# Substitutions in a helical minibinder against SecB

Target, the protein-export chaperone SecB from Pasteurellaceae: MKLFLEATNVIDLQISNEEIDNIFEYEPNIIDNRTFSIHFIFAHSHKDGISIKVKYQAIFKTEDDIDNSLLDNPFLHVNAPAIAYPFLRAYIANILLMSGYDPLMLPSINFDAEWKKRNHIQSK

Starting binder, 87 residues: SSDSESDSARARARRILRKVRESLLRLGEDEPYRAAFRAIEKMAEPVESSSSSKLAALFEAFEDAVDSLVEMMRANGVPEKELDALR

Predicted complex (target, then binder):
């Protein structure tokens, strides 16, 4: 199945002086029979004495018809997040620089490994 | 040292951005990769206009996004010779 990145949107952005726990979460959602999204939640306490929290959406189009059965498919949990994550990384570095702070480089993520951990837990 | 690395990364980023813009000029509005090319272009615009010594991290992030686009295109069956223009 072919995936096409249609849009990237920032849904929410907070930069504050509050200390927060580090968070990285992502969740696929089916929008219609040719469209799904990956929603990221990222939170990090930055060394410059600030914290950043981002809710970020990547919208994908598919070549083939899709439905909710795809929610258990690696395309939504591995392939699409892996495509979208570098765009999130680039956005976070960009907005920190534009806000007067040192850019933060997010770590690499192995989405295949993350999906296998979730499947292993859920198979119980 | 860091200025030298930034200058080299900046030169590579400018080359990639030029290739992205050339691709956008060739692409029609219904080209399936247009949105991804536009996203990369938007991320790279501050690079061209900035003189900050902190640009190395931004260039690295820009390169990662280009690599992601190339991998998506490769997975969709785009021939390697067409992908080389973006790297």
């Amino acid at each position: 199945m072919k995936l096409f990145l249609e849009a990237t949107n920032v849904i929410d952005l907070q930069i504050s002086n509050e200390e927060i726990d580090n968070i990285f979460e992502y969740e696929p959602n089916i929008i219609d029979n040719r469209t799904f999204s990956i929603h990221f939640i990222f939170a990090h306490s930055h060394k410059d004495g600030i914290s950043i929290k981002v809710k970020y959406q990547a919208i994908f189009k598919t070549e083939d018809d899709i439905d909710n059965s795809l929610l258990d498919n690696p395309f939504l949990h591995v392939n699409a997040p892996a495509i979208a994550y570098p765009f999130l990384r680039a956005y976070i570095a960009n907005i920190l620089l534009m806000s007067g702070y040192d850019p933060l480089m997010l770590p690499s993520i192995n989405f295949d490994a993350e999906w296998k951990k979730r499947n292993h837990i859920q198979s119980k | 040292s860091s200025d030298s690395e930034s200058d080299s990364a900046r030169a590579r980023a400018r080359r990639i951005l030029r290739k992205v813009r050339e691709s956008l000029l060739r692409l029609g509005e219904d080209e399936p990769y247009r949105a991804a090319f536009r996203a990369i272009e938007k991320m790279a615009e501050p690079v061209e206009s900035s003189s900050s010594s902190k640009l190395a991290a931004l260039f690295e992030a820009f390169e990662d996004a280009v690599d992601s686009l190339v991998e998506m295109m490769r997975a969709n069956g785009v021939p390697e010779k067409e992908l080389d223009a973006l790297r």

The site combines SecB's N-terminal strand, a helical surface running from Ile83 to Leu97, and a loop bearing Asp102, Pro103 and Met105. The binder meets it with its second and third helices. All structures here are model-generated, and the effects on binding are predictions from scoring those interfaces, not measurements.

## Proline 32 to asparagine

The binder's Pro32, in the loop before helix 2, rests against target Phe4. With asparagine there, predicted binding is essentially unchanged. The new residue still touches Phe4, which suggests that this contact does not require a proline ring. The starting sequence remains the working design.

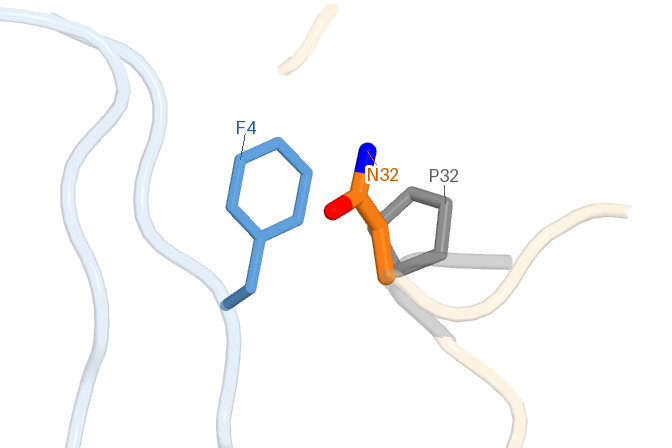
Proline 32 to asparagine beside target Phe4, with the old side chain gray, the new one orange and target residues blue. In every panel, a dashed line is a polar contact in that particular model; the text follows the consensus of the predictions, so the two can differ.

## Alanine 65 to glutamine

Ala65, on binder helix 3, touches target Phe87. This substitution is favored by the calculation and enters the working design. Glutamine keeps Phe87 and also reaches target Ala90, so its extra length probably fills space that alanine leaves open. Elsewhere, binder Met43 loses its Phe87 contact and its backbone hydrogen bond to target Asn94.

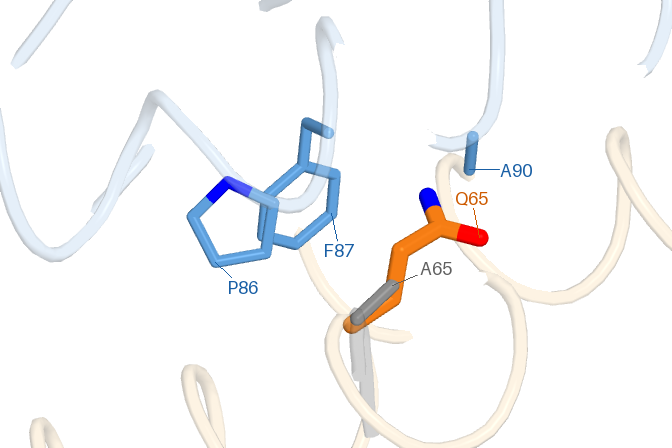
Alanine 65 to glutamine, with target Pro86, Phe87 and Ala90.

## Alanine 36 to methionine and lysine 54 to arginine

Ala36, on binder helix 2, lies against target Leu5, while Lys54 on helix 3 now has no consistent partner. The candidate is much less likely to bind, by the model, and is dropped. No reliable binding arrangement emerges. Methionine may crowd the target strand, but this pair cannot separate the two effects.

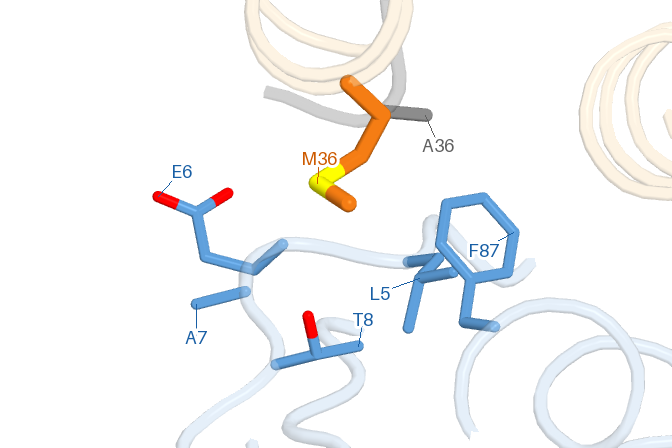
Alanine 36 to methionine, with target Leu5 through Thr8 and Phe87.

## Tyrosine 33 to valine and lysine 54 to glutamate

Binder Tyr33 sits against target Phe4, and Lys54 again lacks a regular contact. Together the substitutions are predicted to weaken binding greatly, so neither is kept. The model cannot place this binder with confidence. Valine gives up an aromatic surface, and glutamate puts negative charge near target Asp102; either could be responsible.

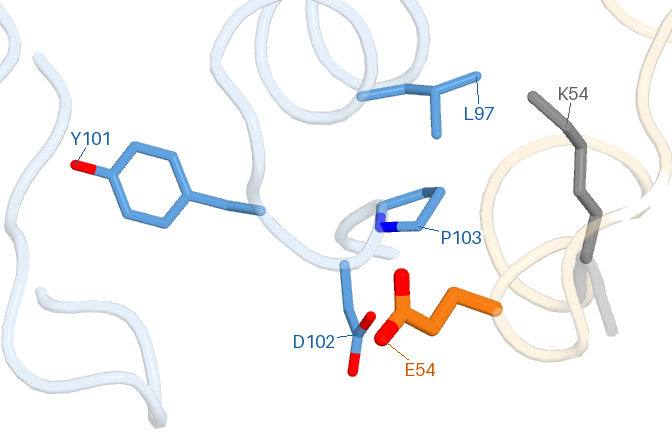
Lysine 54 to glutamate, laid onto the earlier design's pose, with target Leu97, Tyr101, Asp102 and Pro103.

## Leucine 58 to arginine and glutamine 65 to methionine

On binder helix 3, Leu58 nestles among target Ala93, Leu97 and Pro103, and Gln65 covers Phe87 and Ala90. The combination is computed to be unfavorable and is set aside. Met65 keeps glutamine's partners, while Arg58 hydrogen-bonds to target Asn94 and retains Leu97 but leaves Ala93 and Pro103. A charge in this nonpolar patch is a plausible cost, although methionine could contribute.

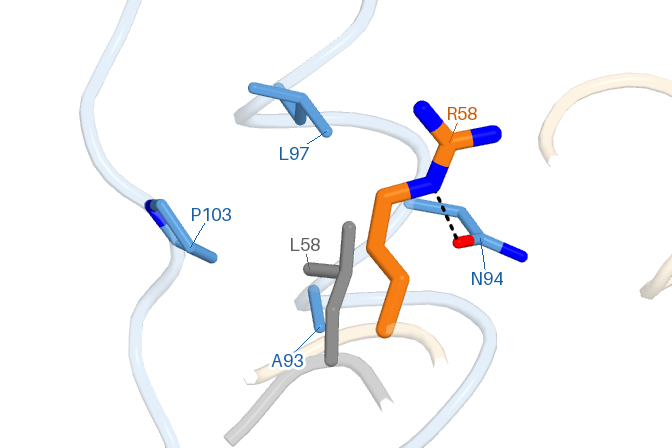
Leucine 58 to arginine, with target Ala93, Asn94, Leu97 and Pro103.

## Alanine 36 to methionine

Here binder Ala36, the neighbor of target Leu5, changes alone. The calculation disfavors the candidate, though less severely than when Arg54 accompanied it, and alanine stays. The complex is again too uncertain to assign contacts. A long side chain may simply not fit where helix 2 approaches the target.

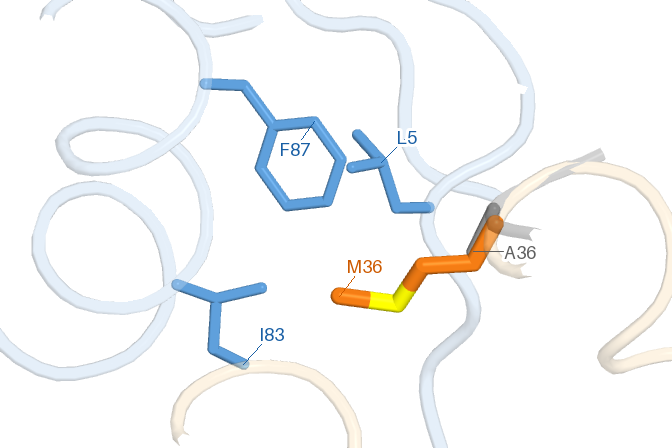
Alanine 36 to methionine, with target Leu5, Ile83 and Phe87.

## Asparagine 76 to aspartate

Binder Asn76, late in helix 3, touches target Lys2 and hydrogen-bonds to the backbone of Leu3. Aspartate is strongly disfavored by the calculation and is not adopted. No dependable complex is found. The two side chains have nearly the same shape, but aspartate is charged and cannot donate a hydrogen bond, so losing the backbone interaction is a likely explanation.

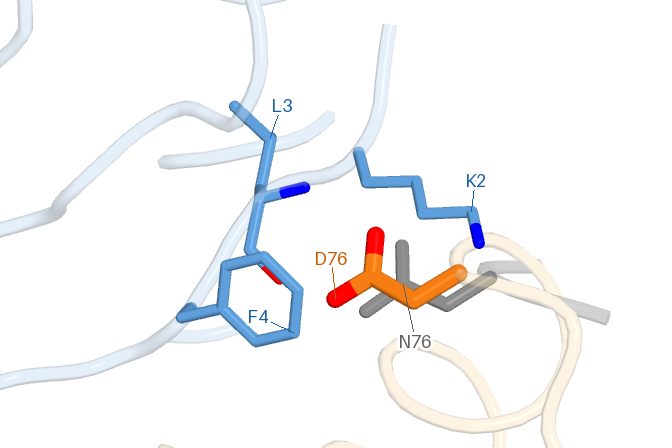
Asparagine 76 to aspartate, laid onto the earlier design's pose, with target Lys2, Leu3 and Phe4.

## Alanine 36 to proline and methionine 72 to glutamine

Binder Ala36 adjoins target Leu5, and Met72 on helix 3 reaches Leu3, Phe4, Leu5 and Ile83. By the model, this candidate is far less likely to bind, and the working design stands. Its placement is unresolved. Proline could distort helix 2, and glutamine brings a polar group into a hydrophobic cluster, so the loss cannot be assigned to either.

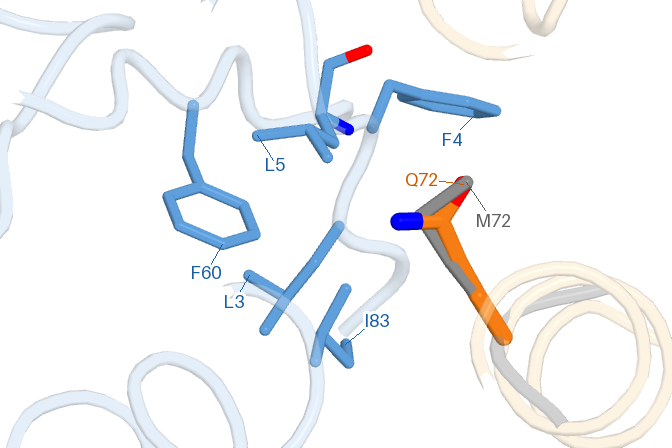
Methionine 72 to glutamine, with target Leu3, Phe4, Leu5, Phe60 and Ile83.

## Alanine 36 to glutamine

This candidate alters only binder Ala36, next to target Leu5. It is computed to be highly unfavorable and is discarded. The model offers no trustworthy docking. Since nonpolar methionine and polar glutamine both fare poorly here, size is probably the shared problem.

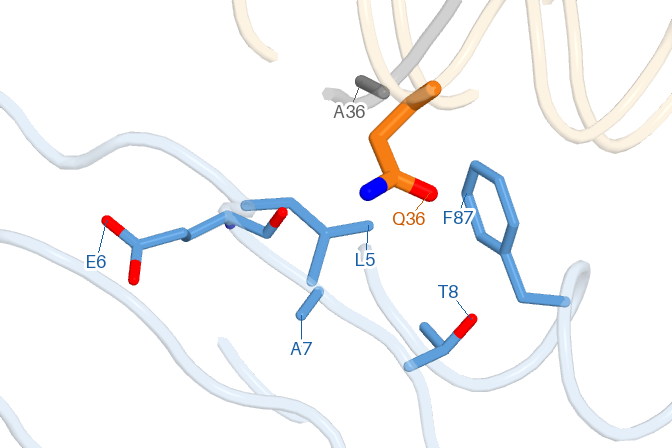
Alanine 36 to glutamine, with target Leu5 through Thr8 and Phe87.

## Serine 68 to alanine

Ser68, on binder helix 3, hydrogen-bonds to the backbone of target Ile83 and touches Pro86. Alanine is predicted to strengthen binding and joins the working design. The hydrogen bond disappears, and the methyl group sits against Ile83 and Pro86. This nonpolar surface may suit a methyl better than a hydroxyl, and alanine also tends to stabilize helices.

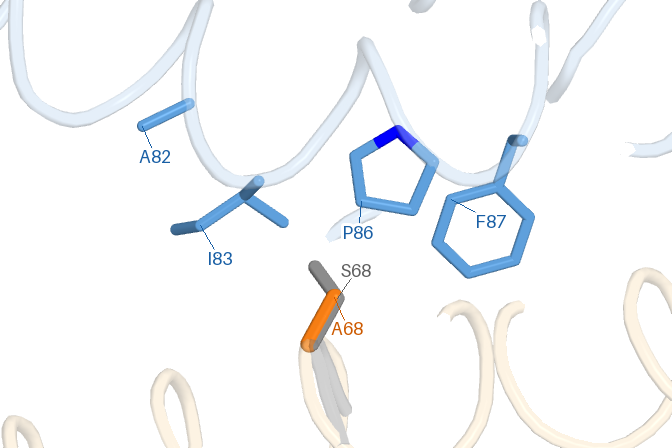
Serine 68 to alanine, with target Ala82, Ile83, Pro86 and Phe87.

## Alanine 39 to leucine and alanine 75 to isoleucine

Ala39, on binder helix 2, touches target Phe87, whereas Ala75 on helix 3 makes no lasting contact. The calculation strongly favors the pair, and both are carried forward. Leu39 spans target Thr8 and Phe87, and Ile75 reaches Leu3. Each plausibly buries more nonpolar surface, but their individual shares are unknown.

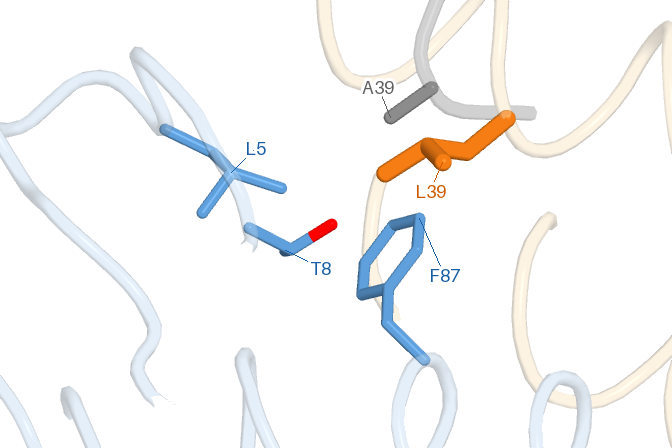
Alanine 39 to leucine, with target Leu5, Thr8 and Phe87.

## Glutamate 5 to arginine

Binder Glu5 belongs to helix 1 and has no regular contact with SecB. Reversing its charge leaves the candidate about as likely to bind, by the model, so glutamate remains. Arginine finds no partner either, consistent with a position away from the interface.

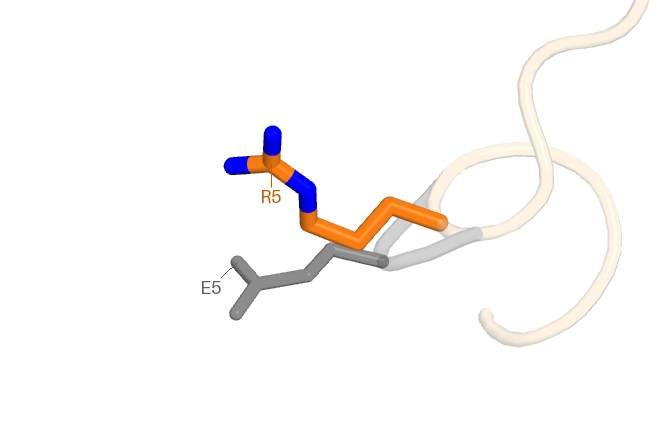
Glutamate 5 to arginine, with no target residue near enough to be drawn.

## Alanine 35 to histidine

Ala35, on binder helix 2, touches target Glu6. Histidine is computed to be favorable and becomes part of the working design. It lies along target Leu5, Glu6 and Ala7, and hydrogen-bonds to the backbone and side chain of Thr8. A ring that offers both a flat surface and polar nitrogens seems well matched to this strand.

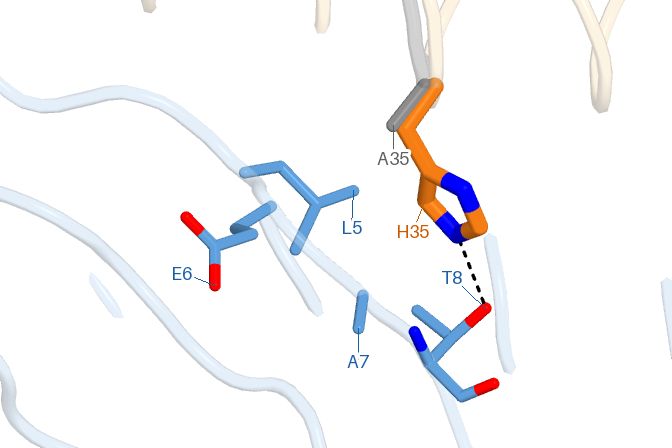
Alanine 35 to histidine, with target Leu5, Glu6, Ala7 and Thr8.

## Proline 32 to alanine and alanine 57 to methionine

Binder Pro32 meets target Phe4, and Ala57 on helix 3 meets Pro103. The calculation has no real preference for the candidate, and neither substitution is retained. Ala32 keeps Phe4, and Met57 extends along target Pro103, Leu104 and Met105, while binder Glu60 loses its salt bridge to target Arg89. Gains and losses may cancel.

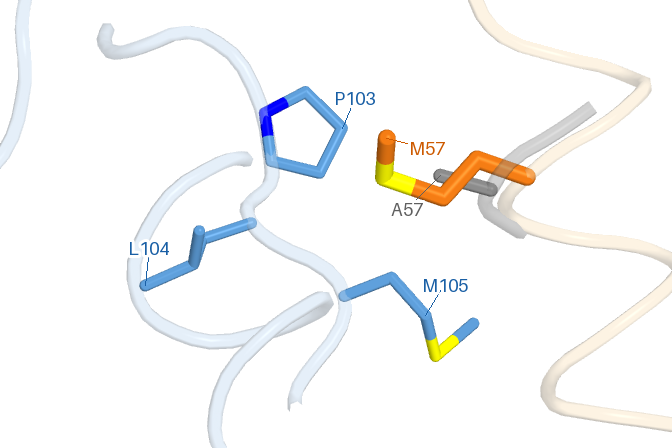
Alanine 57 to methionine, with target Pro103, Leu104 and Met105.

## Methionine 72 to glutamine

Binder Met72 now lies against target Leu3, Phe4 and Leu5. Glutamine alone is predicted to weaken binding sharply, so methionine is kept. Gln72 touches Leu3, Phe4 and Ile83 and hydrogen-bonds to the Leu5 backbone, but binder His35 loses its hydrogen bonds to target Thr8. The new bond probably cannot repay the cost of burying an amide among hydrophobic residues.

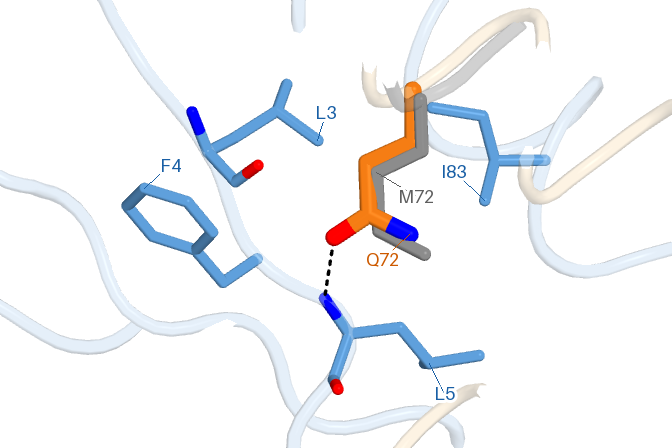
Methionine 72 to glutamine, with target Leu3, Phe4, Leu5 and Ile83.

## Alanine 36 to glycine and isoleucine 75 to leucine

Binder Ala36 now contacts target Phe87, and Ile75 contacts Leu3. The pair is heavily disfavored by the calculation and is not taken up. Gly36 only grazes target Leu5 and Phe87, while Leu75 leaves Leu3 and merely brushes Asn79 and Ile83. Binder His35 also loses part of its hold on the strand. A more flexible helix 2, a poorer fit at position 75, or both could account for this.

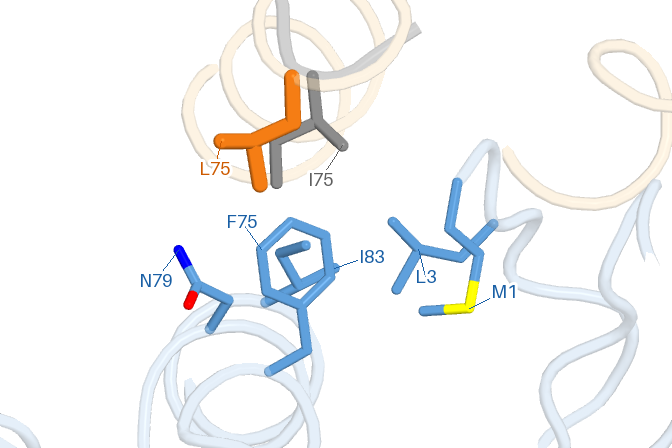
Isoleucine 75 to leucine, with target Met1, Leu3, Phe75, Asn79 and Ile83.

## The final design

Best sequence overall: SSDSESDSARARARRILRKVRESLLRLGEDEPYRHAFRLIEKMAEPVESSSSSKLAALFEAFEDQVDALVEMMRINGVPEKELDALR

This design carries His35, Leu39, Gln65, Ala68 and Ile75. It is predicted to bind much more strongly than the starting binder, with a confidently modeled interface.

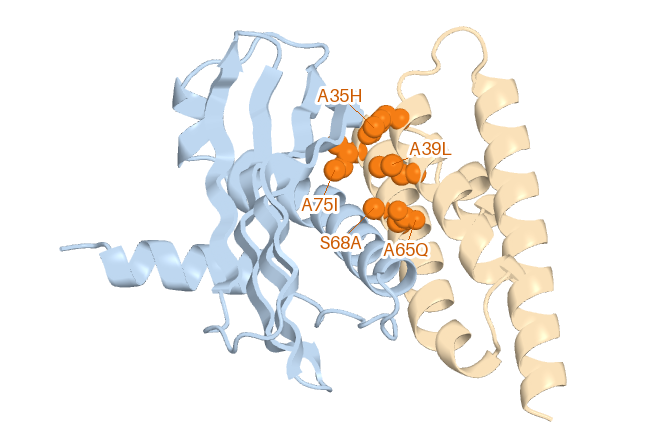
The final complex, with the target pale blue, the binder pale orange and side chains that differ from the start as orange spheres.

## What SecB wants from a binder

Along the target's N-terminal strand, the predictions favor a hydrophobic methionine at binder position 72, with hydrogen bonding supplied by histidine at 35 and asparagine at 76. Around target Phe87, they favor alanine at 36 and 68 and the longer glutamine at 65. Leucine 39 and isoleucine 75 are favored as a pair. Binder Tyr33 against target Phe4, Leu58 against Leu97, and the Glu60 and Asp64 salt bridges to Arg89 also belong to the modeled interface, though none is tested alone.

The predictions argue against long side chains at binder position 36, glutamine at 72 and aspartate at 76. Proline or glycine at 36 and arginine at 58 deserve caution, though they appear only in disfavored pairs. Positions 5 and 32 look tolerant. An added hydrogen bond is no guarantee of better predicted binding: here it seems to help beside the strand, while the hydrophobic patches prefer well-fitted nonpolar surface.